Nanobody edits against the flagellum biosynthesis repressor FlbT

The starting design is a nanobody modelled with all three CDR loops against FlbT from Alphaproteobacteria. The structures are computer-generated, and every effect on binding is predicted from them rather than measured.

Target sequence: MALKLSLKPGEKFVVNGAVIANGDRRSSLVIQNKVSILREKDIMRQEDVNTPARRIYFPIMLCYLDPDSRAKYIEEFMTRMTEFMSVVEDPEAKARCIEISADVMNSNYYRALMTCKKLFDYEKKRLEYVP

Starting nanobody: QVQLQESGGGLVQAGGSLRLSCAASGSILVIFKMGWYRQAPGKQRELVAAITGIGSPTYANSVKGRFTISRDNAANTVYLQMNSLKPEDTAVYYCNVKPLTRPLEFEDYWGQGTQVTVSS

In silico complex, binder last:
């Protein structure tokens, strides 16, 4: 299964801890194996870590981006996930938490991040419901 | 891209205290680690203390219990509280920041250094 990427001039992305930059012209790449890619839009800024689900996302993201401190990030992840699960009652949200935790334990960080975005949707709906 | 503003060095008598600070500004998405290294004359640069983006600190054995590192994530600022200072703590102290910047780039940034002198 191949991934095709259309890249703007100067566009950058992260693959397996490396930053790849496109040159000064539009280009197209075909990645012939499955690979996890983080673009700038997937990178959570430090200042935006301000909800319980975001506090789960951030250490997972750091596991992918900064493997040298991975053990510390996994410890943080476990703390924040435990806190989140202690107050979540929705069965679907709990199932996502289990799915995320399994992916983190298997070093499937990109998949864990994509699943964690579904928790952002869960949180957003609860906040919008507040009378 | 990233600018470091260091402050807090100076001359102090043994047993005294100093507080160093280092503020990072610029096109920063996230900071993985911030900290302090020091270099005394004729010696190699050595880690003093560092703190990760999640607030997990690390200390050199020679400063444990006397120095405390902390971080203000809202201001991308790291602080080093140095208590019970000894003459052997005399060195130039360098702020080090490991960020991911916009556009995406992994690169270390170093401060210009600030002198800490501990007299007996």
């Amino acid at each position: 299964m191949a991934l095709k990427l259309s890249l703007k001039p100067g566009e950058k992305f992260v693959v397996n801890g490396a930053v790849i930059a496109n040159g000064d012209r539009r280009s197209s790449l075909v990645i012939q194996n499955k690979v996890s890619i983080l673009r700038e839009k997937d990178i959570m800024r430090q200042e935006d870590v301000n909800t319980p689900a975001r506090r789960i996302y951030f250490p997972i993201m750091l596991c992918y981006l900064d493997p040298d401190s991975r053990a510390k990030y996994i410890e943080e992840f476990m703390t924040r996930m435990t806190e989140f699960m202690s107050v979540v009652e929705d069965p679907e949200a709990k199932a996502r938490c289990i799915e995320i935790s399994a992916d983190v334990m298997n070093s499937n960080y990109y998949r864990a991040l994509m699943t964690c975005k579904k928790l952002f949707d869960y949180e957003k709906k609860r906040l919008e419901y507040v009378p | 891209q990233v600018q470091l503003q260091e402050s807090g060095g100076g001359l102090v008598q043994a047993g005294g205290s100093l507080r160093l600070s280092c503020a990072a500004s610029g096109s920063i998405l996230v900071i993985f680690k911030m900290g302090w290294y020091r270099q005394a004359p004729g010696k190699q640069r050595e880690l003093v203390a560092a703190i990760t983006g999640i607030g997990s600190p690390t200390y050199a054995n020679s400063v444990k219990g006397r120095f405390t590192i902390s971080r203000d994530n809202a201001a991308n600022t790291v602080y080093l509280q140095m208590n019970s200072l000894k003459p052997e703590d005399t060195a130039v102290y360098y702020c080090n920041v490991k960020p991911l910047t916009r556009p995406l780039e992994f690169e270390d940034y170093w401060g210009q250094g600030t002198q800490v002198t501990v007299s007996s």

Residues are numbered sequentially along each chain, not by an antibody scheme. CDR1 lies across the target's E40, I43, Q46, F58, L62, L65 and D66. CDR2 meets the helical residues Q46, F58, K72, Y73 and E76, while CDR3 reaches E40, I43 and the strand residues K12, F13 and V19. Every edit is to the nanobody and is compared with the running best, initially this design.

1. What does I54K do in CDR2, where the isoleucine packs against the target's F58, K72, Y73 and E76? Predicted binding is much weaker, and no reliable pose emerges. Lysine probably brings an unwelcome charge to a partly aromatic surface, close to the target's own K72.

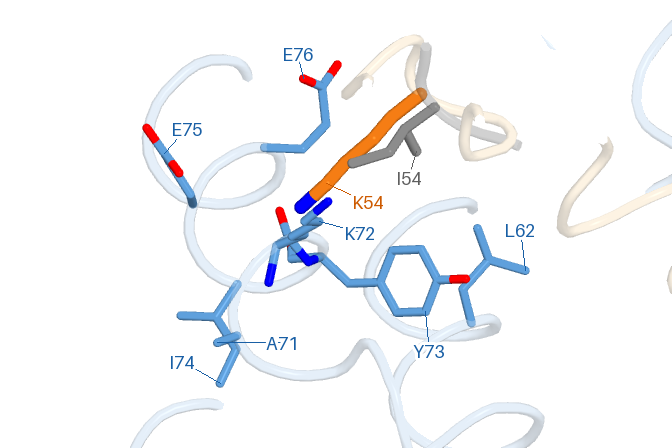
I54K laid onto the earlier pose near target L62, K72, Y73 and E76, with the old side chain gray, the new one orange and target residues blue. Throughout, dashed lines are the polar contacts of just the one model drawn; the text goes by what most predictions agree on, which may be fewer bonds.

2. How does F32G/S56D/P103F fare, given that F32 rests on the target's L62, L65 and D66, S56 grazes its K72, and P103 leans on its K12? The combination is predicted to be very harmful, leaving the placement uncertain. Removing the ring at 32 plausibly costs hydrophobic packing, though the other edits may contribute.

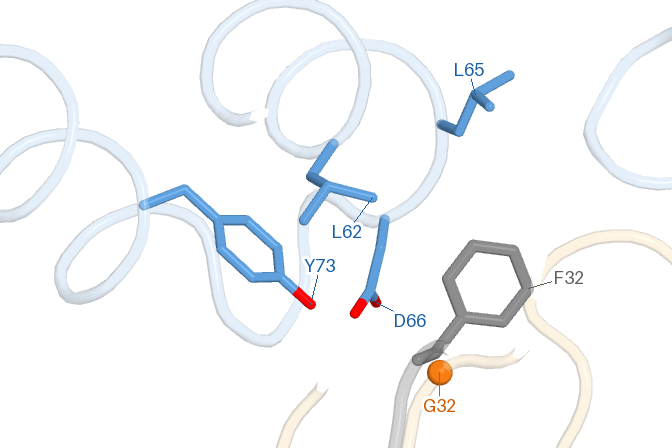
F32G with target L62, L65, D66 and Y73.

3. What follows from I54E/L100W, which replaces the isoleucine on the target's F58 and Y73 and the CDR3 leucine on its I43? Predicted binding is far weaker, with no dependable pose. Glutamate could be repelled by the target's E76, or tryptophan could be too bulky.

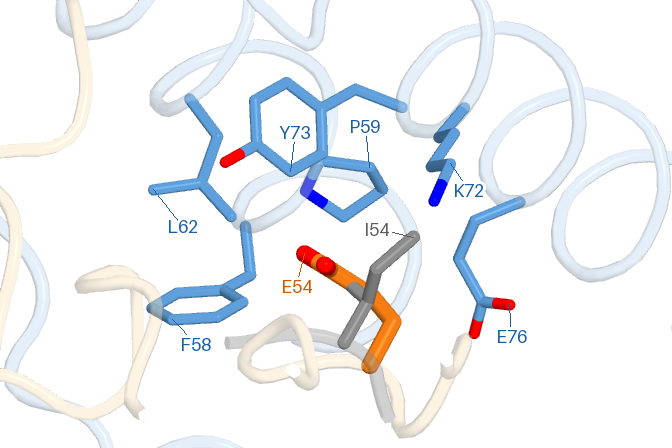
I54E laid onto the earlier pose, with target F58, K72, Y73 and E76.

4. What happens with T52A/G53K/S56L in CDR2, where G53 makes a backbone hydrogen bond to the target's Q46, and T52 and S56 only brush the area around its K72? The edits are predicted to be strongly harmful, and the nanobody finds no convincing position. A long lysine may not fit at 53, but its effect is not isolated.

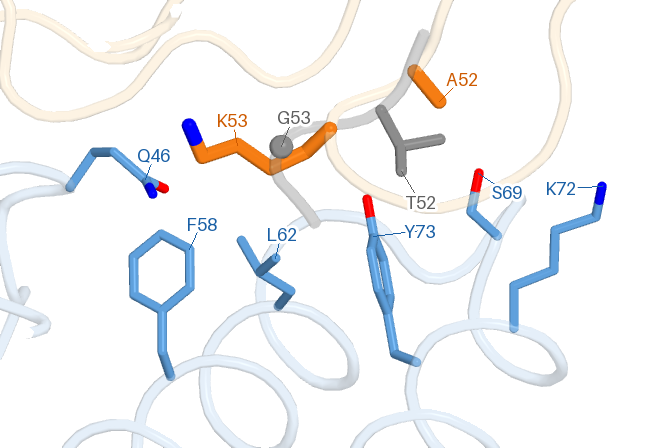
G53K and T52A with target Q46, F58, L62, S69, K72 and Y73.

5. What does G53A do at the glycine whose backbone bonds to the target's Q46? It is predicted to be helpful and joins the running best. A53 keeps that bond and packs on the target's F58 and L62, suggesting that its methyl group fills a small hydrophobic gap. Elsewhere, nanobody K33 gains a hydrogen bond to target S69, while framework R71 loses its bond to Q46.

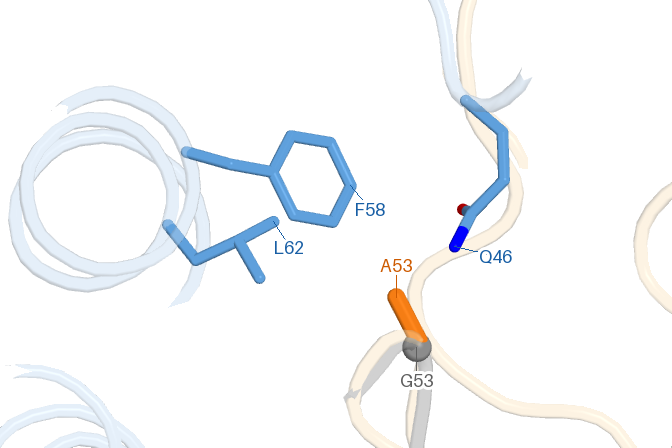
G53A with target Q46, F58 and L62.

6. What comes of L29D/R102W/L104W, when L29 lies on the target's E40, I43 and R45, R102 forms a salt bridge with its E40, and L104 contacts its K12, F13 and E40? Predicted binding is much weaker. D29 retains only I43, W102 packs on E40 without the salt bridge, and W104 keeps only its packing on K12, losing a backbone hydrogen bond there. These losses in both CDR1 and CDR3 probably add up.

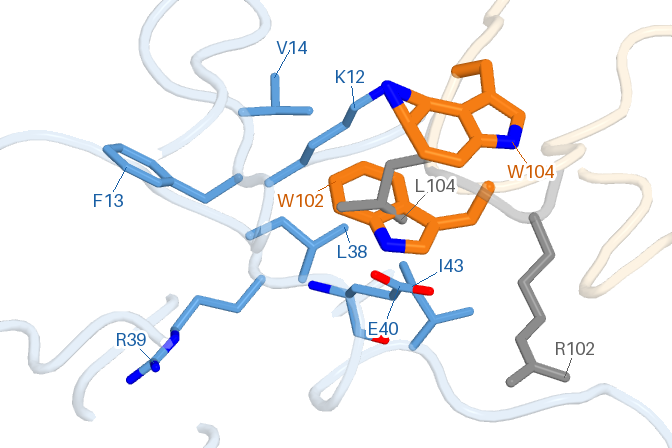
L104W and R102W with target K12, F13, V14, E40 and I43.

7. How does A53Q affect a position that bonds to the target's Q46 and packs on its F58 and L62? The edit is predicted to be very harmful. Q53 touches all three but loses the hydrogen bond, and nanobody I54 comes off F58. Although CDR1 gains contacts with Q46, the longer, polar side chain seems to disrupt the fit of CDR2.

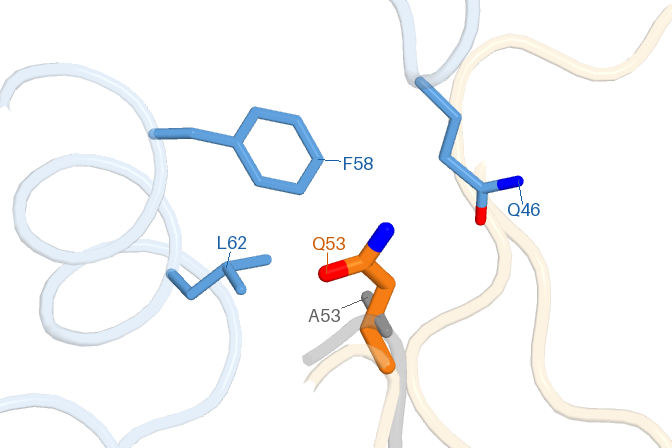
A53Q with target Q46, F58 and L62.

8. Where does V30P/A53L/L100V lead, with V30 on the target's F58, A53 on its F58 and L62, and L100 on its I43? Predicted binding is far weaker, and no trustworthy pose appears. Leucine may crowd position 53, proline may distort CDR1, or valine may fall short at 100.

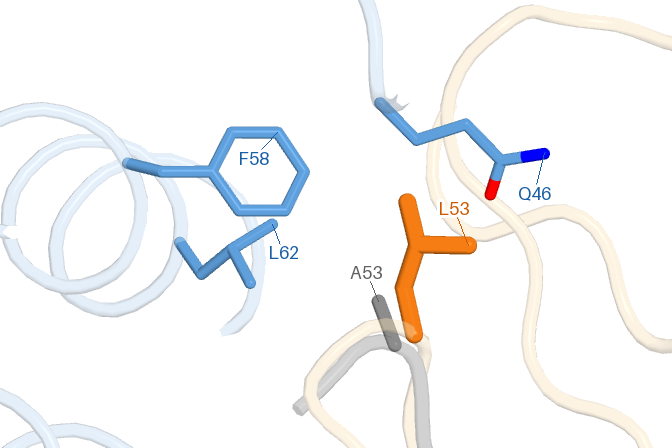
A53L with target Q46, F58 and L62.

9. What about L29N/T52D/L100I, where L29 covers the target's E40, I43 and R45, T52 skims its S69 and Y73, and L100 meets its I43? The set is predicted to be harmful. I100 adds target L65 and D52 remains peripheral. N29 gains a backbone bond to Q46 but leaves E40 and R45, and nanobody R102 loses its salt bridge. The reduced contact around E40 may outweigh the gains.

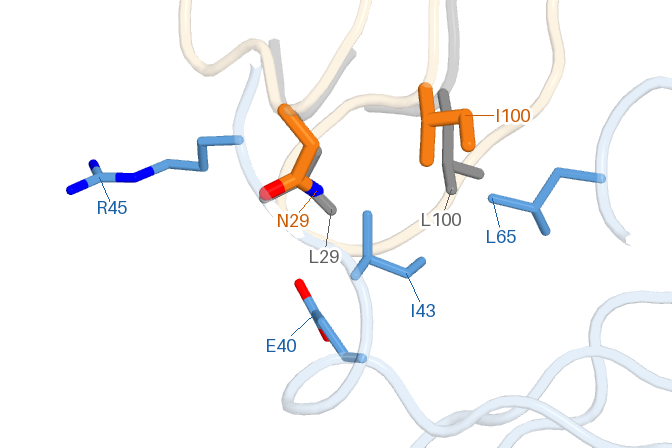
L29N and L100I with target E40, I43, R45 and L65.

10. What results from L29I/I54L/R102F, replacing L29 on the target's E40, I43 and R45, I54 on its F58, K72, Y73 and E76, and R102 paired with its E40? Predicted binding is much weaker. I29 packs only on R45, with a backbone bond to Q46, and F102 touches E40 without a charge to pair with it. L54 trades K72 for L62, while nanobody A53 loses F58 and L62. Side-chain shape, beyond hydrophobicity alone, appears to matter.

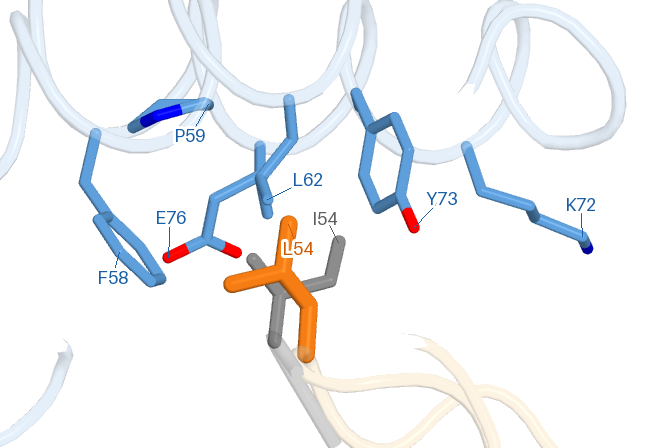
I54L with target F58, L62, K72, Y73 and E76.

11. How does L29M/T58D/R102S turn out, given that L29 lies on the target's E40, I43 and R45, T58 hydrogen-bonds to its K72, and R102 pairs with its E40 near its R45? Predicted binding is stronger, and all three edits carry forward. M29 keeps the packing and adds a backbone bond to Q46, while D58 only grazes K72. S102 hydrogen-bonds to E40, perhaps helping by removing a positive charge beside R45, though no edit can be credited alone.

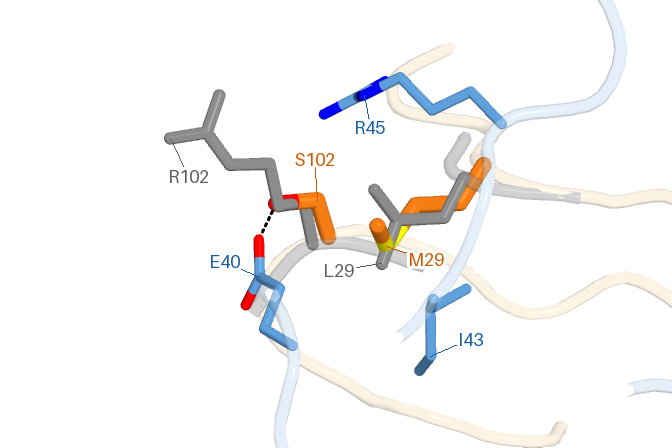
L29M and R102S with target E40, I43 and R45.

12. What does I54D do to the isoleucine's seat on the target's F58, K72, Y73 and E76? It is predicted to be strongly harmful. D54 loses F58 and K72 and places its negative charge near E76, and nanobody F106 slips off target V14. Lost packing and repulsion are the likely causes.

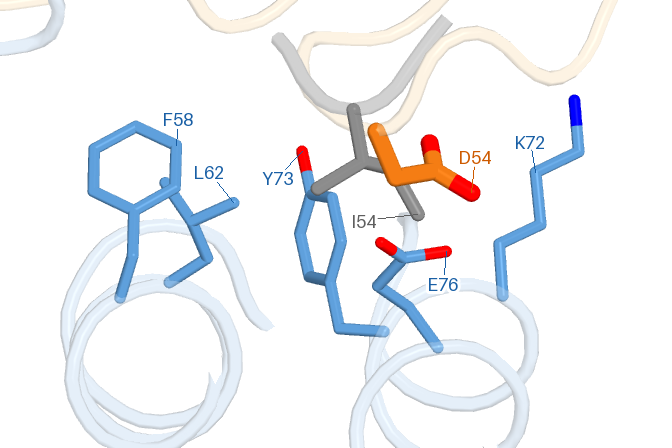
I54D with target F58, L62, K72, Y73 and E76.

13. What is the effect of F32L/L100I, with F32 against the target's L62, L65 and D66, and L100 against its I43? The pair is predicted to be helpful and enters the running best. Both new side chains pack on L65. Nanobody K33 gains a salt bridge to target D66, T52 packs on Y73, and the P57 backbone bonds to K72, which I54 leaves. The smaller residue at 32 may let the loops settle differently, but the two edits are not separated.

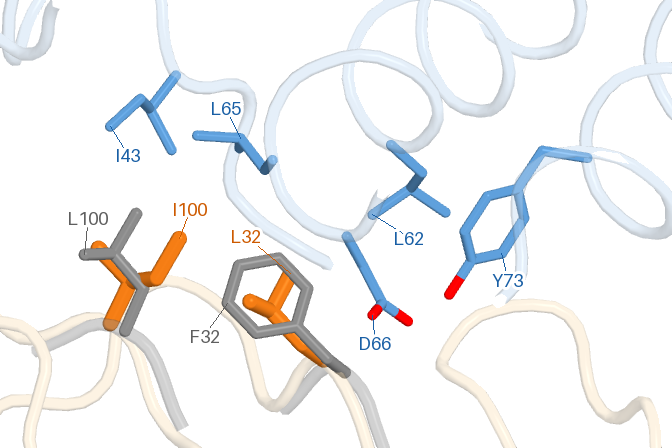
F32L and L100I with target I43, L62, L65, D66 and Y73.

14. How does F106I fare in CDR3, where the ring touches the target's V14, V19 and L65? Predicted binding is stronger, so the edit stays. I106 keeps V14 and V19 but releases L65, and nanobody L104 now reaches V14 too. A compact, branched side chain may fit these strand valines more snugly.

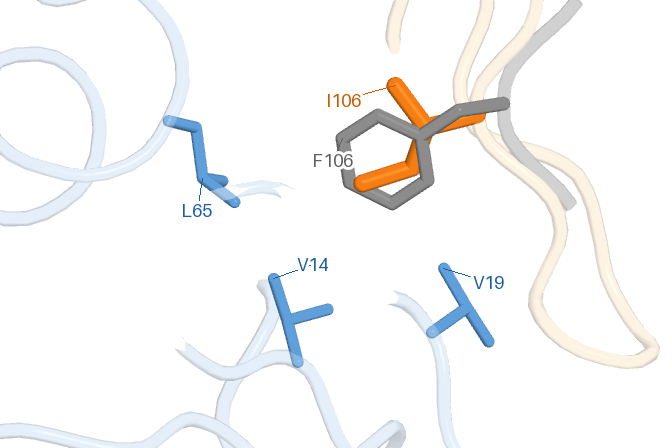
F106I with target V14, V19 and L65.

15. What happens with L32D/I100N, when both current residues pack on the target's L65 and I100 also touches its I43? The edits are predicted to be very harmful, with no reliable pose. Polar groups probably suit this hydrophobic patch poorly, and D32 could also be repelled by the target's D66.

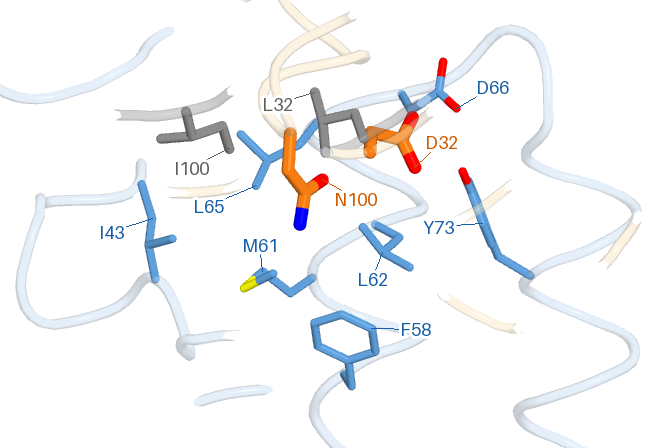
I100N and L32D laid onto the earlier pose, with target I43, L62, L65 and D66.

16. What follows from A53S/P103S/L104I, where A53 packs on the target's F58 and L62, P103 brushes its K12 and E40, and L104 spans its K12, F13, V14, V19 and E40? Predicted binding is far weaker. S53 loses L62 and S103 gains a backbone bond to K12. I104 picks up I43 but gives up F13, V14, V19 and its backbone bonds to K12 and E40. Nanobody M29 and S102 also lose their E40 contacts, and L32 leaves L65, suggesting a broadly loosened fit.

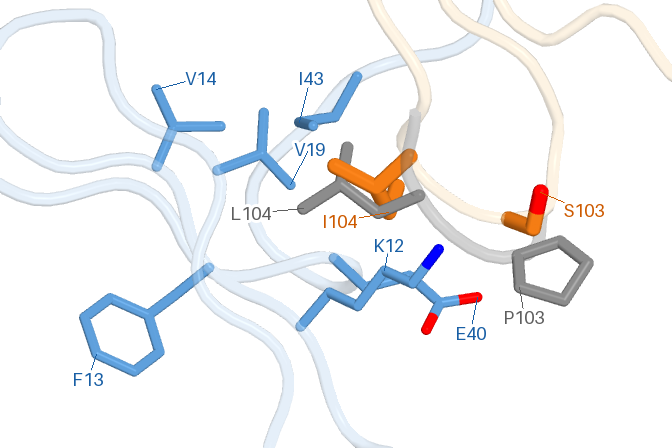
L104I and P103S with target K12, F13, V14, V19, E40 and I43.

17. What does D58T/P103V do, with D58 just touching the target's K72 and P103 skimming its K12 and E40? The pair is predicted to be strongly harmful. T58 regains its hydrogen bond to K72, and V103 makes a backbone bond to K12. However, nanobody L32 loses L65, I100 loses I43, and S102 loses its bond to E40. Proline may hold CDR3 in shape, though the edit at 58 could also matter.

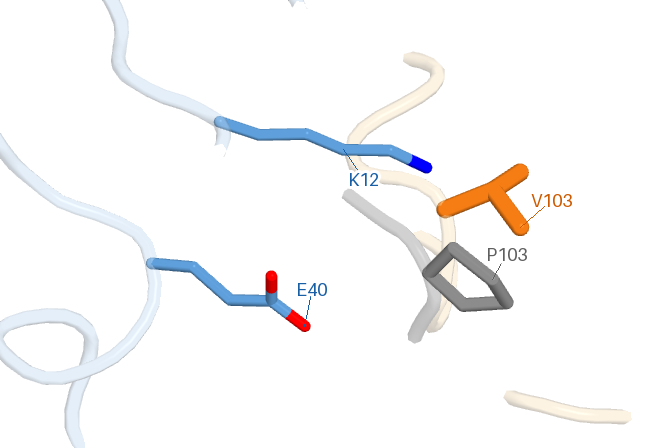
P103V with target K12 and E40.

The overall best is the design from step 14, carrying L29M/F32L/G53A/T58D/L100I/R102S/F106I. Its interface is modelled with confidence, and its predicted binding is much stronger than that of the starting design.

Final nanobody: QVQLQESGGGLVQAGGSLRLSCAASGSIMVILKMGWYRQAPGKQRELVAAITAIGSPDYANSVKGRFTISRDNAANTVYLQMNSLKPEDTAVYYCNVKPITSPLEIEDYWGQGTQVTVSS

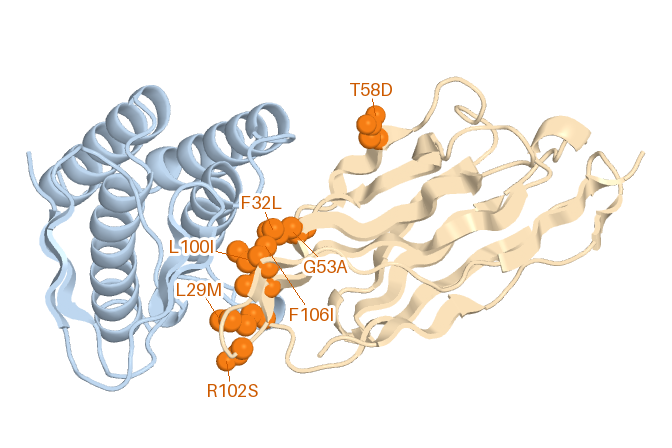
The final complex, with the target pale blue, the nanobody pale orange and side chains that differ from the start as orange spheres.

The predictions favor closely fitted hydrophobic side chains on this target. In the nanobody, that means a small alanine at 53 and isoleucine at 54 against the target's F58, L62 and Y73, and isoleucine at 106 on its strand valines. The best design also uses L32 and I100 on target L65, L104 across the strands, M29 over E40, I43 and R45, and a proline at 103, although these positions are only tested in combination. Its polar support includes nanobody K33 with target D66 and S69, S102 with E40, and backbone bonds to K12, E40, Q46 and K72.

The predictions argue against charge at 54 and larger residues at 53, and more tentatively against polar residues at 29, 32 and 100 or replacing P103 and L104. A new hydrogen bond does not appear to compensate for losing the surrounding packing.